# Mutating a minibinder against a Streptomyces AbrB-family protein

Our target is an AbrB/MazE/SpoVT family DNA-binding domain-containing protein from Streptomyces.

Here is its sequence: MEDKTPAPPRVVVDEPLDGRRRVLIDGADVGVVVSPDELRRLLHRAGVMEEDAPLDNPELIEWNGGGPDDWPAAPR

And here is our starting minibinder: SEIVRLIREIQRIGRRYARNLAAGRTEGGKEIVEELARAANKLFPLIEEKYPELVRSARSKLNKLLKFPADRRKAARLIKQFMTVIKIIAADQ

A model of the two together, with the target as the first chain:
Amino acid sequence: MEDKTPAPPRVVVDEPLDGRRRVLIDGADVGVVVSPDELRRLLHRAGVMEEDAPLDNPELIEWNGGGPDDWPAAPR
Amino acid sequence: SEIVRLIREIQRIGRRYARNLAAGRTEGGKEIVEELARAANKLFPLIEEKYPELVRSARSKLNKLLKFPADRRKAARLIKQFMTVIKIIAADQ
């Protein structure tokens, strides 16, 4: 009865830090990425996303501290 | 190569364990997790320099599996997480 909450997204992308974003897949820390292309390759390698799928599916990916277009450059 | 052979062995053992857990079978879970650990302990030193964060994550999940091999819900979550990390390493080979 009481545990009918939607499944959480499989992927969590943390807020950017020094131009890098940490990624968790199914709660496993799988490292950091520096670009949307690198994230896409990582998720494809993990088998959680098709190679050409969009990165803005909120049922799959939780974006913290900015969306898929927010990859700030490293500090000058 | 030895790395690829070990990865495939780990994947075979891990899939067998995951299938057993999904079917409600916990009998022999400790032995399977120990078999998994033996293969992983051969693999990790070979790849740790190249994949330090992935190895750390996989080792953490494996250590937890060794503590709770018959807790079906926890073990099912842990083996899924472990296999996801192994899959990422495998795809980079």
């Amino acid at each position: 009865m009481e545990d009918k909450t939607p499944a959480p997204p499989r992927v969590v992308v943390d807020e950017p830090l020094d131009g890098r974003r940490r990624v968790l897949i199914d709660g496993a820390d799988v490292g950091v990425v520096v670009s949307p292309d690198e994230l896409r390759r990582l998720l494809h390698r993990a088998g959680v996303m098709e190679e050409d799928a969009p990165l803005d599916n909120p049922e799959l990916i939780e974006w913290n501290g900015g969306g898929p277009d927010d990859w700030p450059a490293a500090p000058r | 190569s030895e790395i690829v052979r070990l990865i495939r062995e780990i994947q075979r053992i891990g899939r067998r364990y995951a299938r057993n857990l999904a079917a409600g079978r916990t009998e022999g879970g400790k032995e399977i997790v120990e078999e998994l650990a033996r293969a992983a302990n051969k693999l990790f030193p070979l790849i740790e320099e190249k994949y330090p964060e992935l190895v750390r994550s996989a080792r953490s999940k494996l250590n937890k599996l060794l503590k709770f091999p018959a807790d079906r819900r926890k073990a099912a979550r842990l083996i899924k997480q472990f296999m996801t990390v192994i899959k990422i390493i495998a795809a980079d080979q």

Every structure and outcome we discuss comes from computer prediction, and none has been measured.

## 1. A91I

We begin on the binder's fourth helix, where A91 rests against target R45. Put simply, A91I is predicted to make this binder stick less tightly than the starting design, our first incumbent.

The variant cannot be placed reliably on the target, so we have no new contacts to read. Isoleucine is bulkier than alanine and may not fit here.

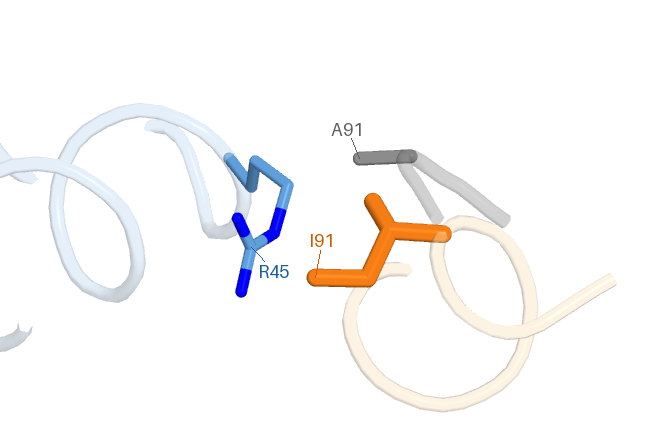
A91I beside target R45, with the old side chain in gray, the new one in orange and the target in blue. Throughout, dashed lines are the polar contacts of just the one model drawn; the text goes by what most predictions agree on, which may be fewer bonds.

## 2. E53Q and K80M

Binder E53, on helix 3, forms a salt bridge with target R22 and touches G31. Binder K80, on helix 4, lies against target D26, near the similarly charged R10. If we apply E53Q and K80M, binding is expected to go down.

No dependable pose emerges. Losing the salt bridge is a plausible cause, but we cannot separate the two mutations.

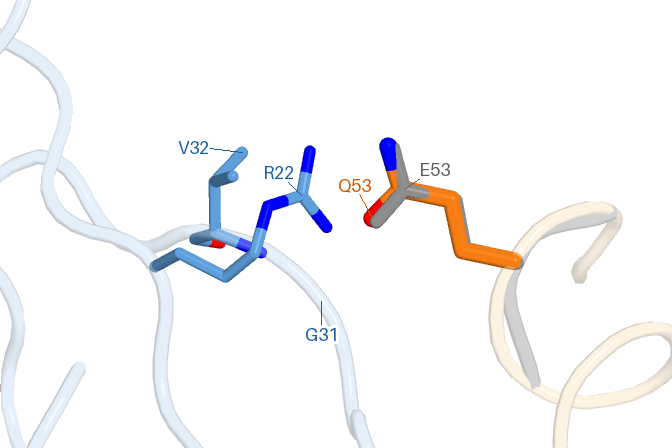
E53Q laid onto the earlier design's pose, with target R22, G31 and V32.

## 3. A91L

Now we try leucine in place of binder A91, the neighbor of target R45. What A91L does, basically, is reduce predicted binding.

Again the placement is uncertain. Leucine suits a helix better than isoleucine does, so their shared bulk seems the likelier problem.

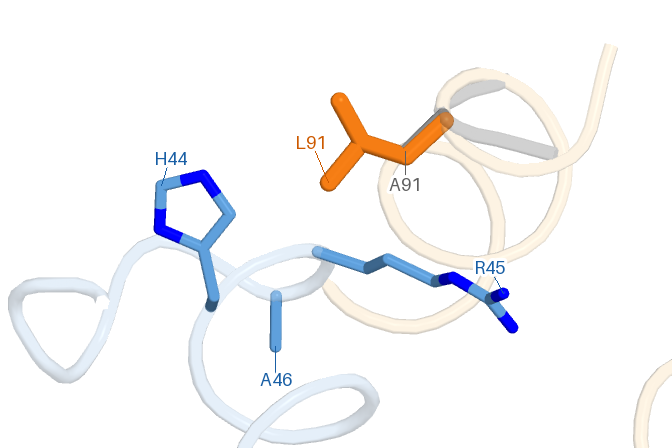
A91L laid onto the earlier design's pose, with target H44, R45 and A46.

## 4. T84I

Binder T84, on helix 4, sits against target I25. Judged against the incumbent, the T84I variant's modelled hold on the target is firmer.

The isoleucine still meets I25, and trading a hydroxyl for hydrocarbon probably suits that greasy neighbor. Elsewhere, binder R56 no longer lies close to target R22, which may ease repulsion. We carry T84I forward.

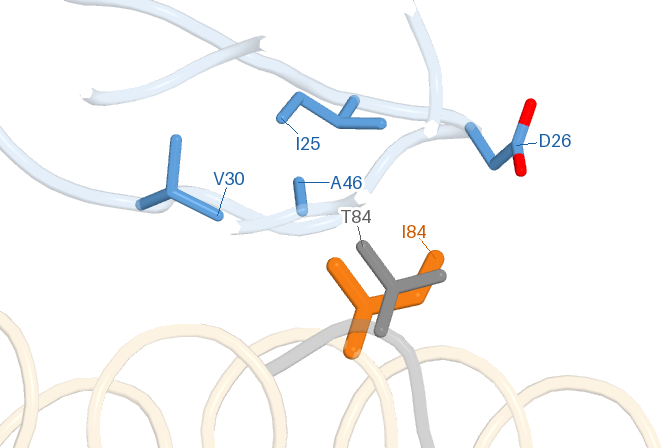
T84I with target I25, D26, V30 and A46.

## 5. K87E and A91Q

Farther along helix 4, binder K87 leans on target A46, and binder A91 on target R45. Against the incumbent, K87E with A91Q likely loses on predicted binding.

Binder Q91 keeps the R45 contact, while E87 gives up A46 and only grazes R45. You might expect a salt bridge from those opposite charges, but none appears. Either mutation could be responsible.

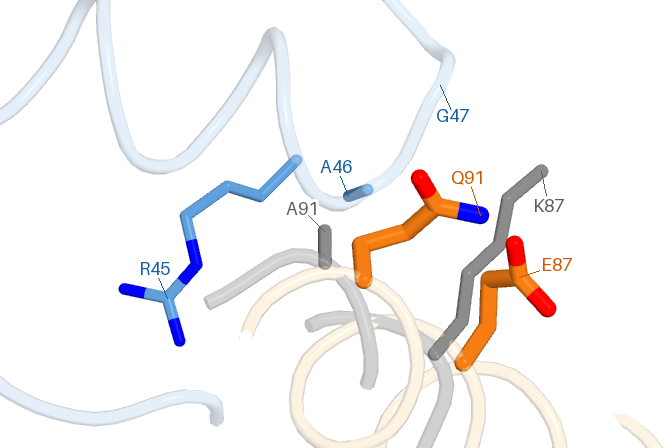
K87E and A91Q with target R45, A46 and G47.

## 6. K80H

Consider binder K80, which lies against D26 in a target loop. After K80H, the binder is predicted to bind far tighter.

Histidine keeps that contact and adds a hydrogen bond to D26. Binder Q81 also gains a hydrogen bond to the D26 backbone, although binder E53 now sits near the negative target D29. The ring probably puts a donor at a favorable distance, helping secure the loop. The incumbent now carries T84I and K80H.

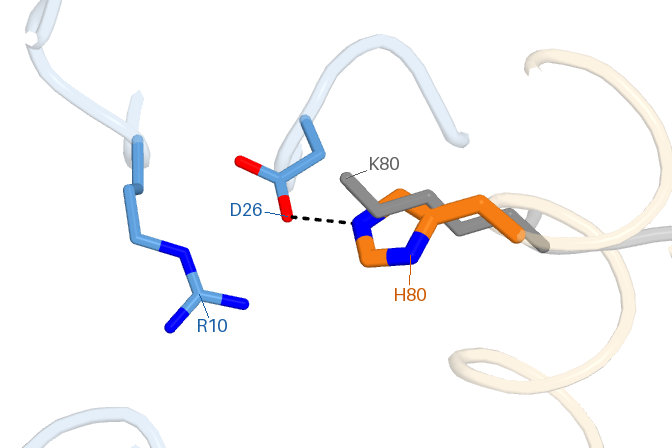
K80H with target R10 and D26.

## 7. I88L

Binder I88, on helix 4, nestles among target V30, L42, R45 and A46, and its backbone hydrogen-bonds to R45. Put simply, I88L is expected to make this binder stick less tightly.

Leucine touches the same residues, but the hydrogen bond disappears, as does binder D92's contact with R45. Since the two side chains are isomers, shape appears to matter here.

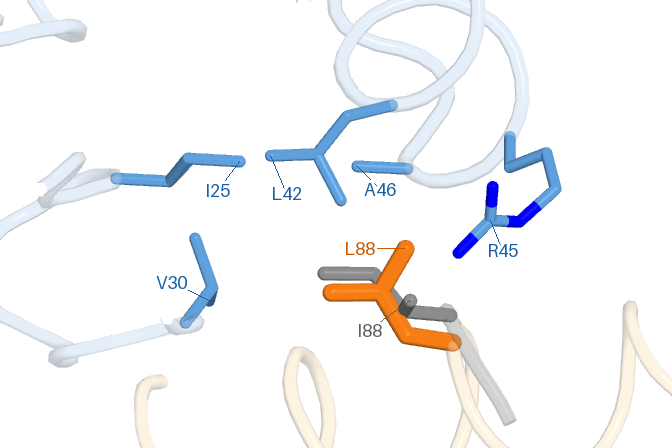
I88L among target I25, V30, L42, R45 and A46.

## 8. Q81N

Binder Q81, also on helix 4, hydrogen-bonds to the backbone of target D26 and lies across G27 and A28. If we apply Q81N, computed binding goes down sharply.

We get no trustworthy pose. Asparagine keeps the amide but is one carbon shorter, so it may fail to reach the loop.

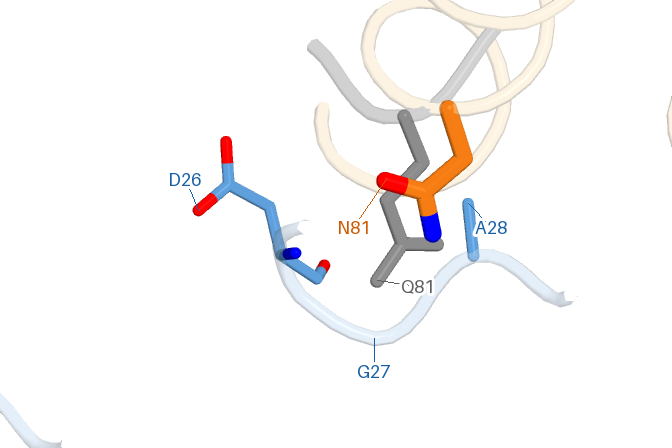
Q81N with target D26, G27 and A28.

## 9. Q81N and I88D

This variant changes both binder Q81, on the target's D26 loop, and binder I88, in the patch around target V30 and L42. What Q81N with I88D does, basically, is greatly reduce predicted binding.

The complex is too uncertain to inspect. Burying aspartate among nonpolar groups should be costly, but Q81N alone already gives a large drop, so I88D's share is unknown.

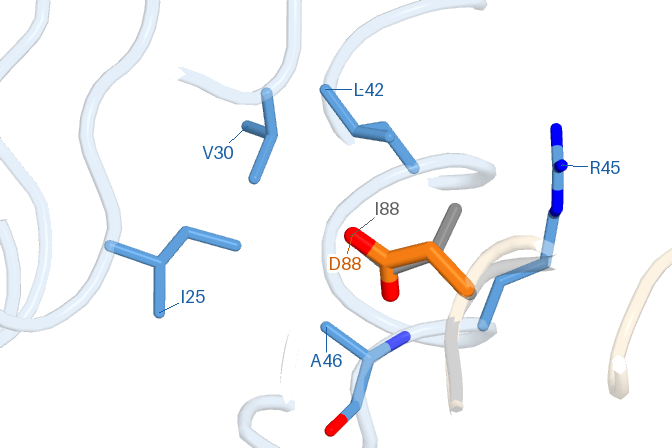
I88D laid onto the earlier design's pose, with target I25, V30, L42, R45 and A46.

## 10. H80E

Binder H80 touches target D26 and hydrogen-bonds to it. Judged against the incumbent, the H80E variant's predicted hold is far looser.

Glutamate makes no lasting contact with the target, though binder E53 picks up target G31. A carboxylate ordinarily cannot donate a hydrogen bond, and D26 probably repels it.

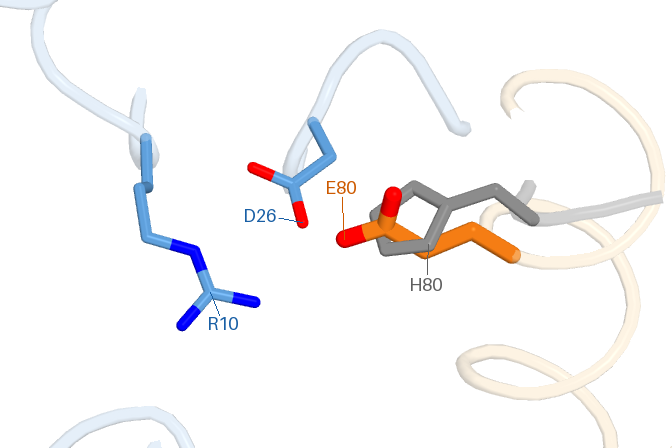
H80E with target R10 and D26.

## 11. E53Y and A91K

In the incumbent, binder E53 sits near the like-charged target D29, and binder A91 meets target R45. Against that design, E53Y with A91K likely loses on computed binding.

The binder adopts a different pose. Its Y53 lies against target R10 and L60 and makes a backbone hydrogen bond to D26, while its K91 finds no steady partner. The new contacts apparently do not make up for the old arrangement, and we cannot single out either mutation.

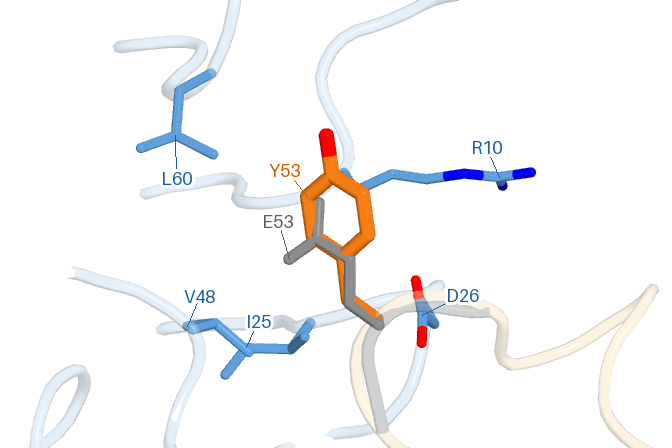
E53Y with the old binder laid onto the new pose, showing target R10, I25, D26, V48 and L60.

## 12. Y17Q and H80K

Binder Y17, on helix 1, has no consistent target contact, while binder H80 bonds to target D26. After Y17Q and H80K, the binder is expected to bind more loosely.

Q17 stays off the interface. The restored lysine touches D26 without the hydrogen bond and sits near the positive target R10. Given variant 6, we suspect the lysine.

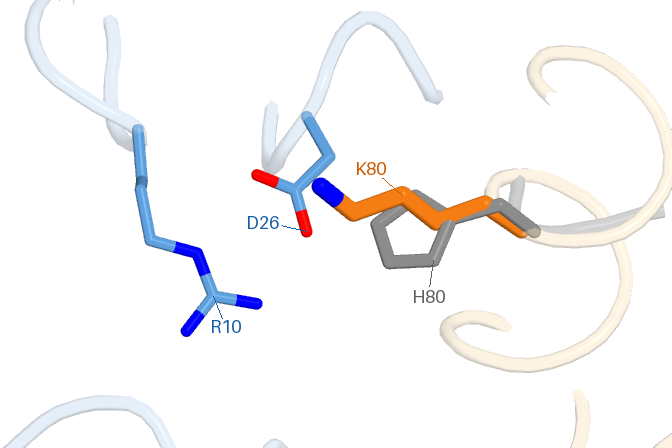
H80K with target R10 and D26.

## 13. I88K

We return to binder I88, surrounded by target V30, L42, R45 and A46. Put simply, I88K is predicted to make this binder stick far less tightly.

No convincing bound arrangement appears. Lysine would bring a charge into a largely nonpolar patch, right beside a positive arginine, which plausibly explains the loss.

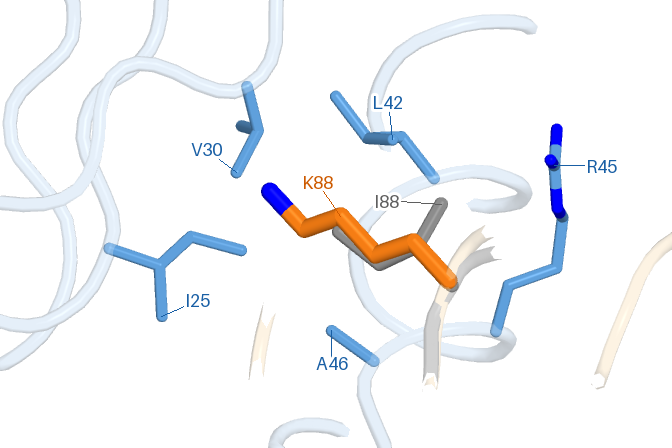
I88K laid onto the earlier design's pose, with target I25, V30, L42, R45 and A46.

## 14. K42R and H80R

Binder K42, on helix 2, has no regular partner on the target, and binder H80 has its bond to target D26. If we apply K42R and H80R, modelled binding goes down.

Binder R42 finds no partner either, and R80 merely brushes D26. Binder E53 also loses its proximity to target D29. Although the mutations come together, positive charge seems a poor substitute for histidine's geometry.

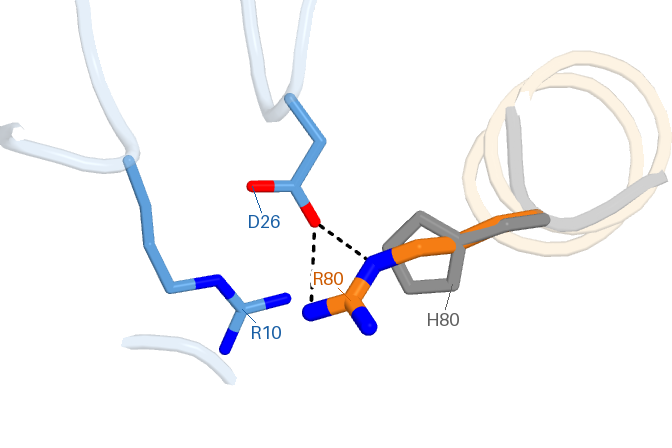
H80R with target R10 and D26.

## 15. A91L

We revisit leucine with T84I and K80H in place, and binder A91 still against target R45. What A91L does here, basically, is cut predicted binding steeply.

This time we have a pose, and leucine touches R45 as alanine did. The contacts do not explain the drop, though it fits a preference for a small residue.

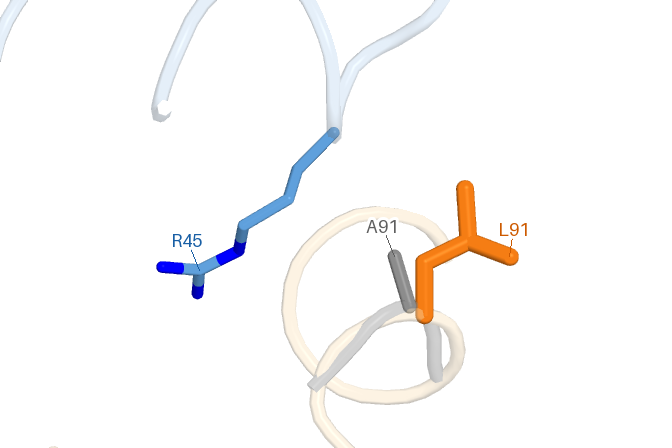
A91L beside target R45.

## 16. V4E and H80K

Binder V4, on helix 1, makes no stable target contact, whereas binder H80 engages target D26. Judged against the incumbent, the variant with V4E and H80K has a much looser computed hold.

Binder E4 stays clear of the target, and K80 touches D26 without hydrogen bonding. That missing bond probably contributes, but the contacts do not tell us why the loss exceeds variant 12's.

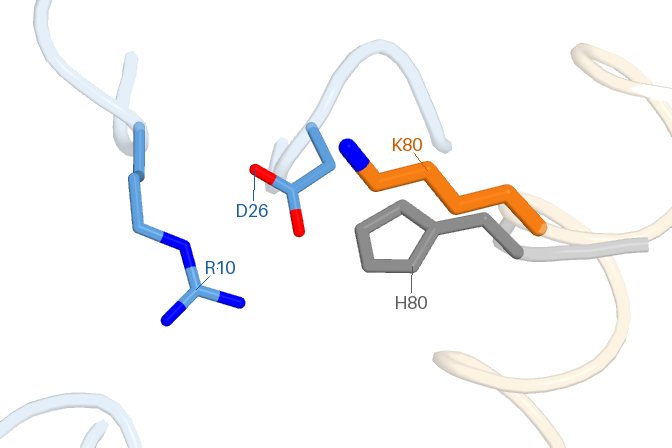
H80K alongside target R10 and D26.

## 17. Q81H

Recall that binder Q81 bonds to the backbone of target D26 and covers G27 and A28. Against the incumbent, Q81H likely loses heavily on predicted binding.

Histidine keeps all those contacts. Farther away, binder I88 loses its backbone bond to target R45, and binder E53 is no longer near target D29. Perhaps the ring shifts how the helix sits, but the local contacts cannot account for so large a loss.

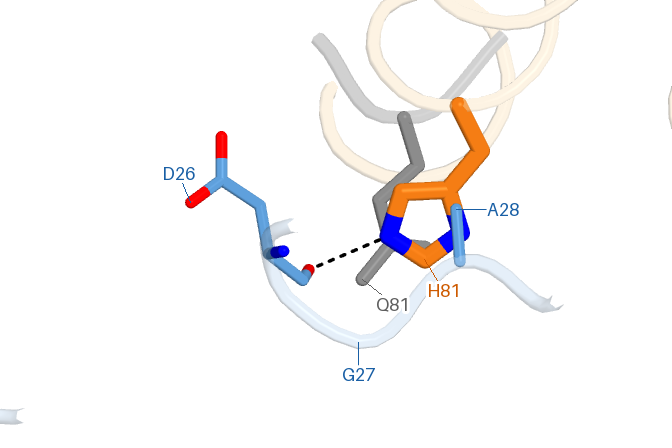
Q81H with target D26, G27 and A28.

## 18. G29A and K61L

Binder G29, on helix 2, has no persistent target contact, and binder K61, on helix 3, just skims target G27. After G29A and K61L, the binder is predicted to bind tighter.

Neither new residue touches the target steadily, so the contacts offer no explanation. Alanine favors helices more than glycine does and may steady the fold, but either mutation could matter. Both join the incumbent.

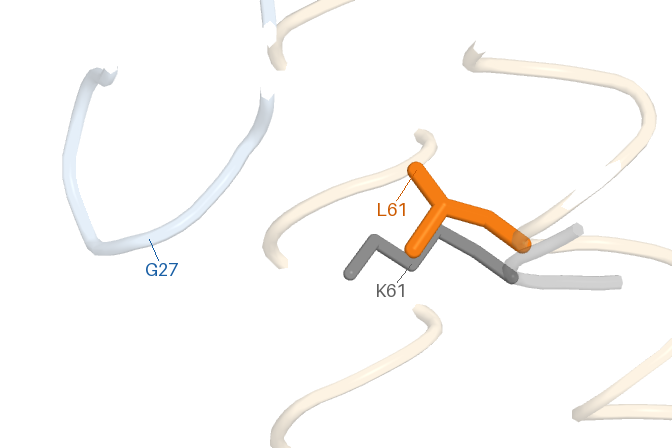
K61L with target G27.

## 19. I32R and A70S

Binder I32 sits on helix 2 and binder A70 in a loop, neither in steady contact with the target. Put simply, I32R with A70S is expected to leave this binder sticking about as before.

The new residues also stay off the interface, which probably explains the tie. We keep the incumbent.

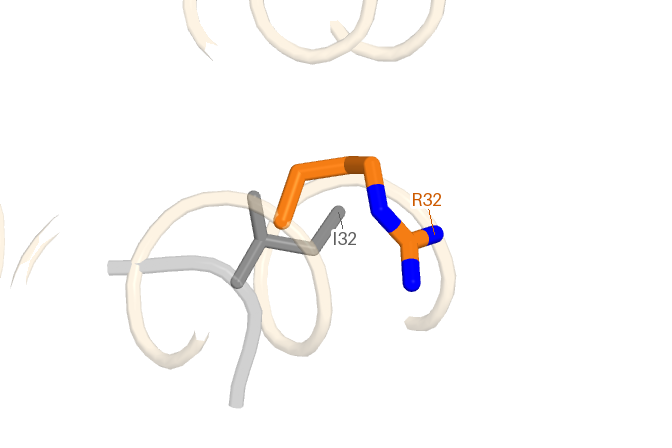
I32R, with no target residue close enough to draw.

## What this target wants

Our best design carries G29A, K61L, K80H and T84I. It has a confidently modelled interface and is predicted to bind far better than the starting binder.

Here is its sequence: SEIVRLIREIQRIGRRYARNLAAGRTEGAKEIVEELARAANKLFPLIEEKYPELVRSARSLLNKLLKFPADRRKAARLIHQFMIVIKIIAADQ

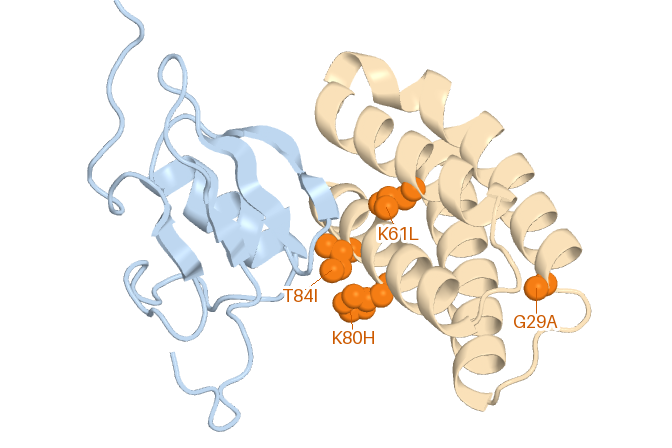
The final complex, with the target in pale blue, the binder in pale orange and side chains that differ from the start as orange spheres.

Binder helix 4 carries most of the interface. Facing the target's D26 loop, the predictions favor histidine at 80 and glutamine at 81, both making hydrogen bonds. They favor isoleucine at 84, against target I25, and at 88, among target V30, L42, R45 and A46. Binder A91 and D92 rest on target R45, and binder K87 on target A46.

Helix 3 adds support. In the final design, binder E53 forms salt bridges with target R20 and R22, binder L54 touches target V30, and binder S57 bonds to the backbone of target D29. None of these is tested alone, so their preferences are less certain.

The predictions argue against glutamate, lysine or arginine at binder position 80, asparagine or histidine at 81, charge or even leucine at 88, and larger side chains at 91. What they favor is precise hydrogen bonding to the target's loop, next to closely fitted nonpolar packing.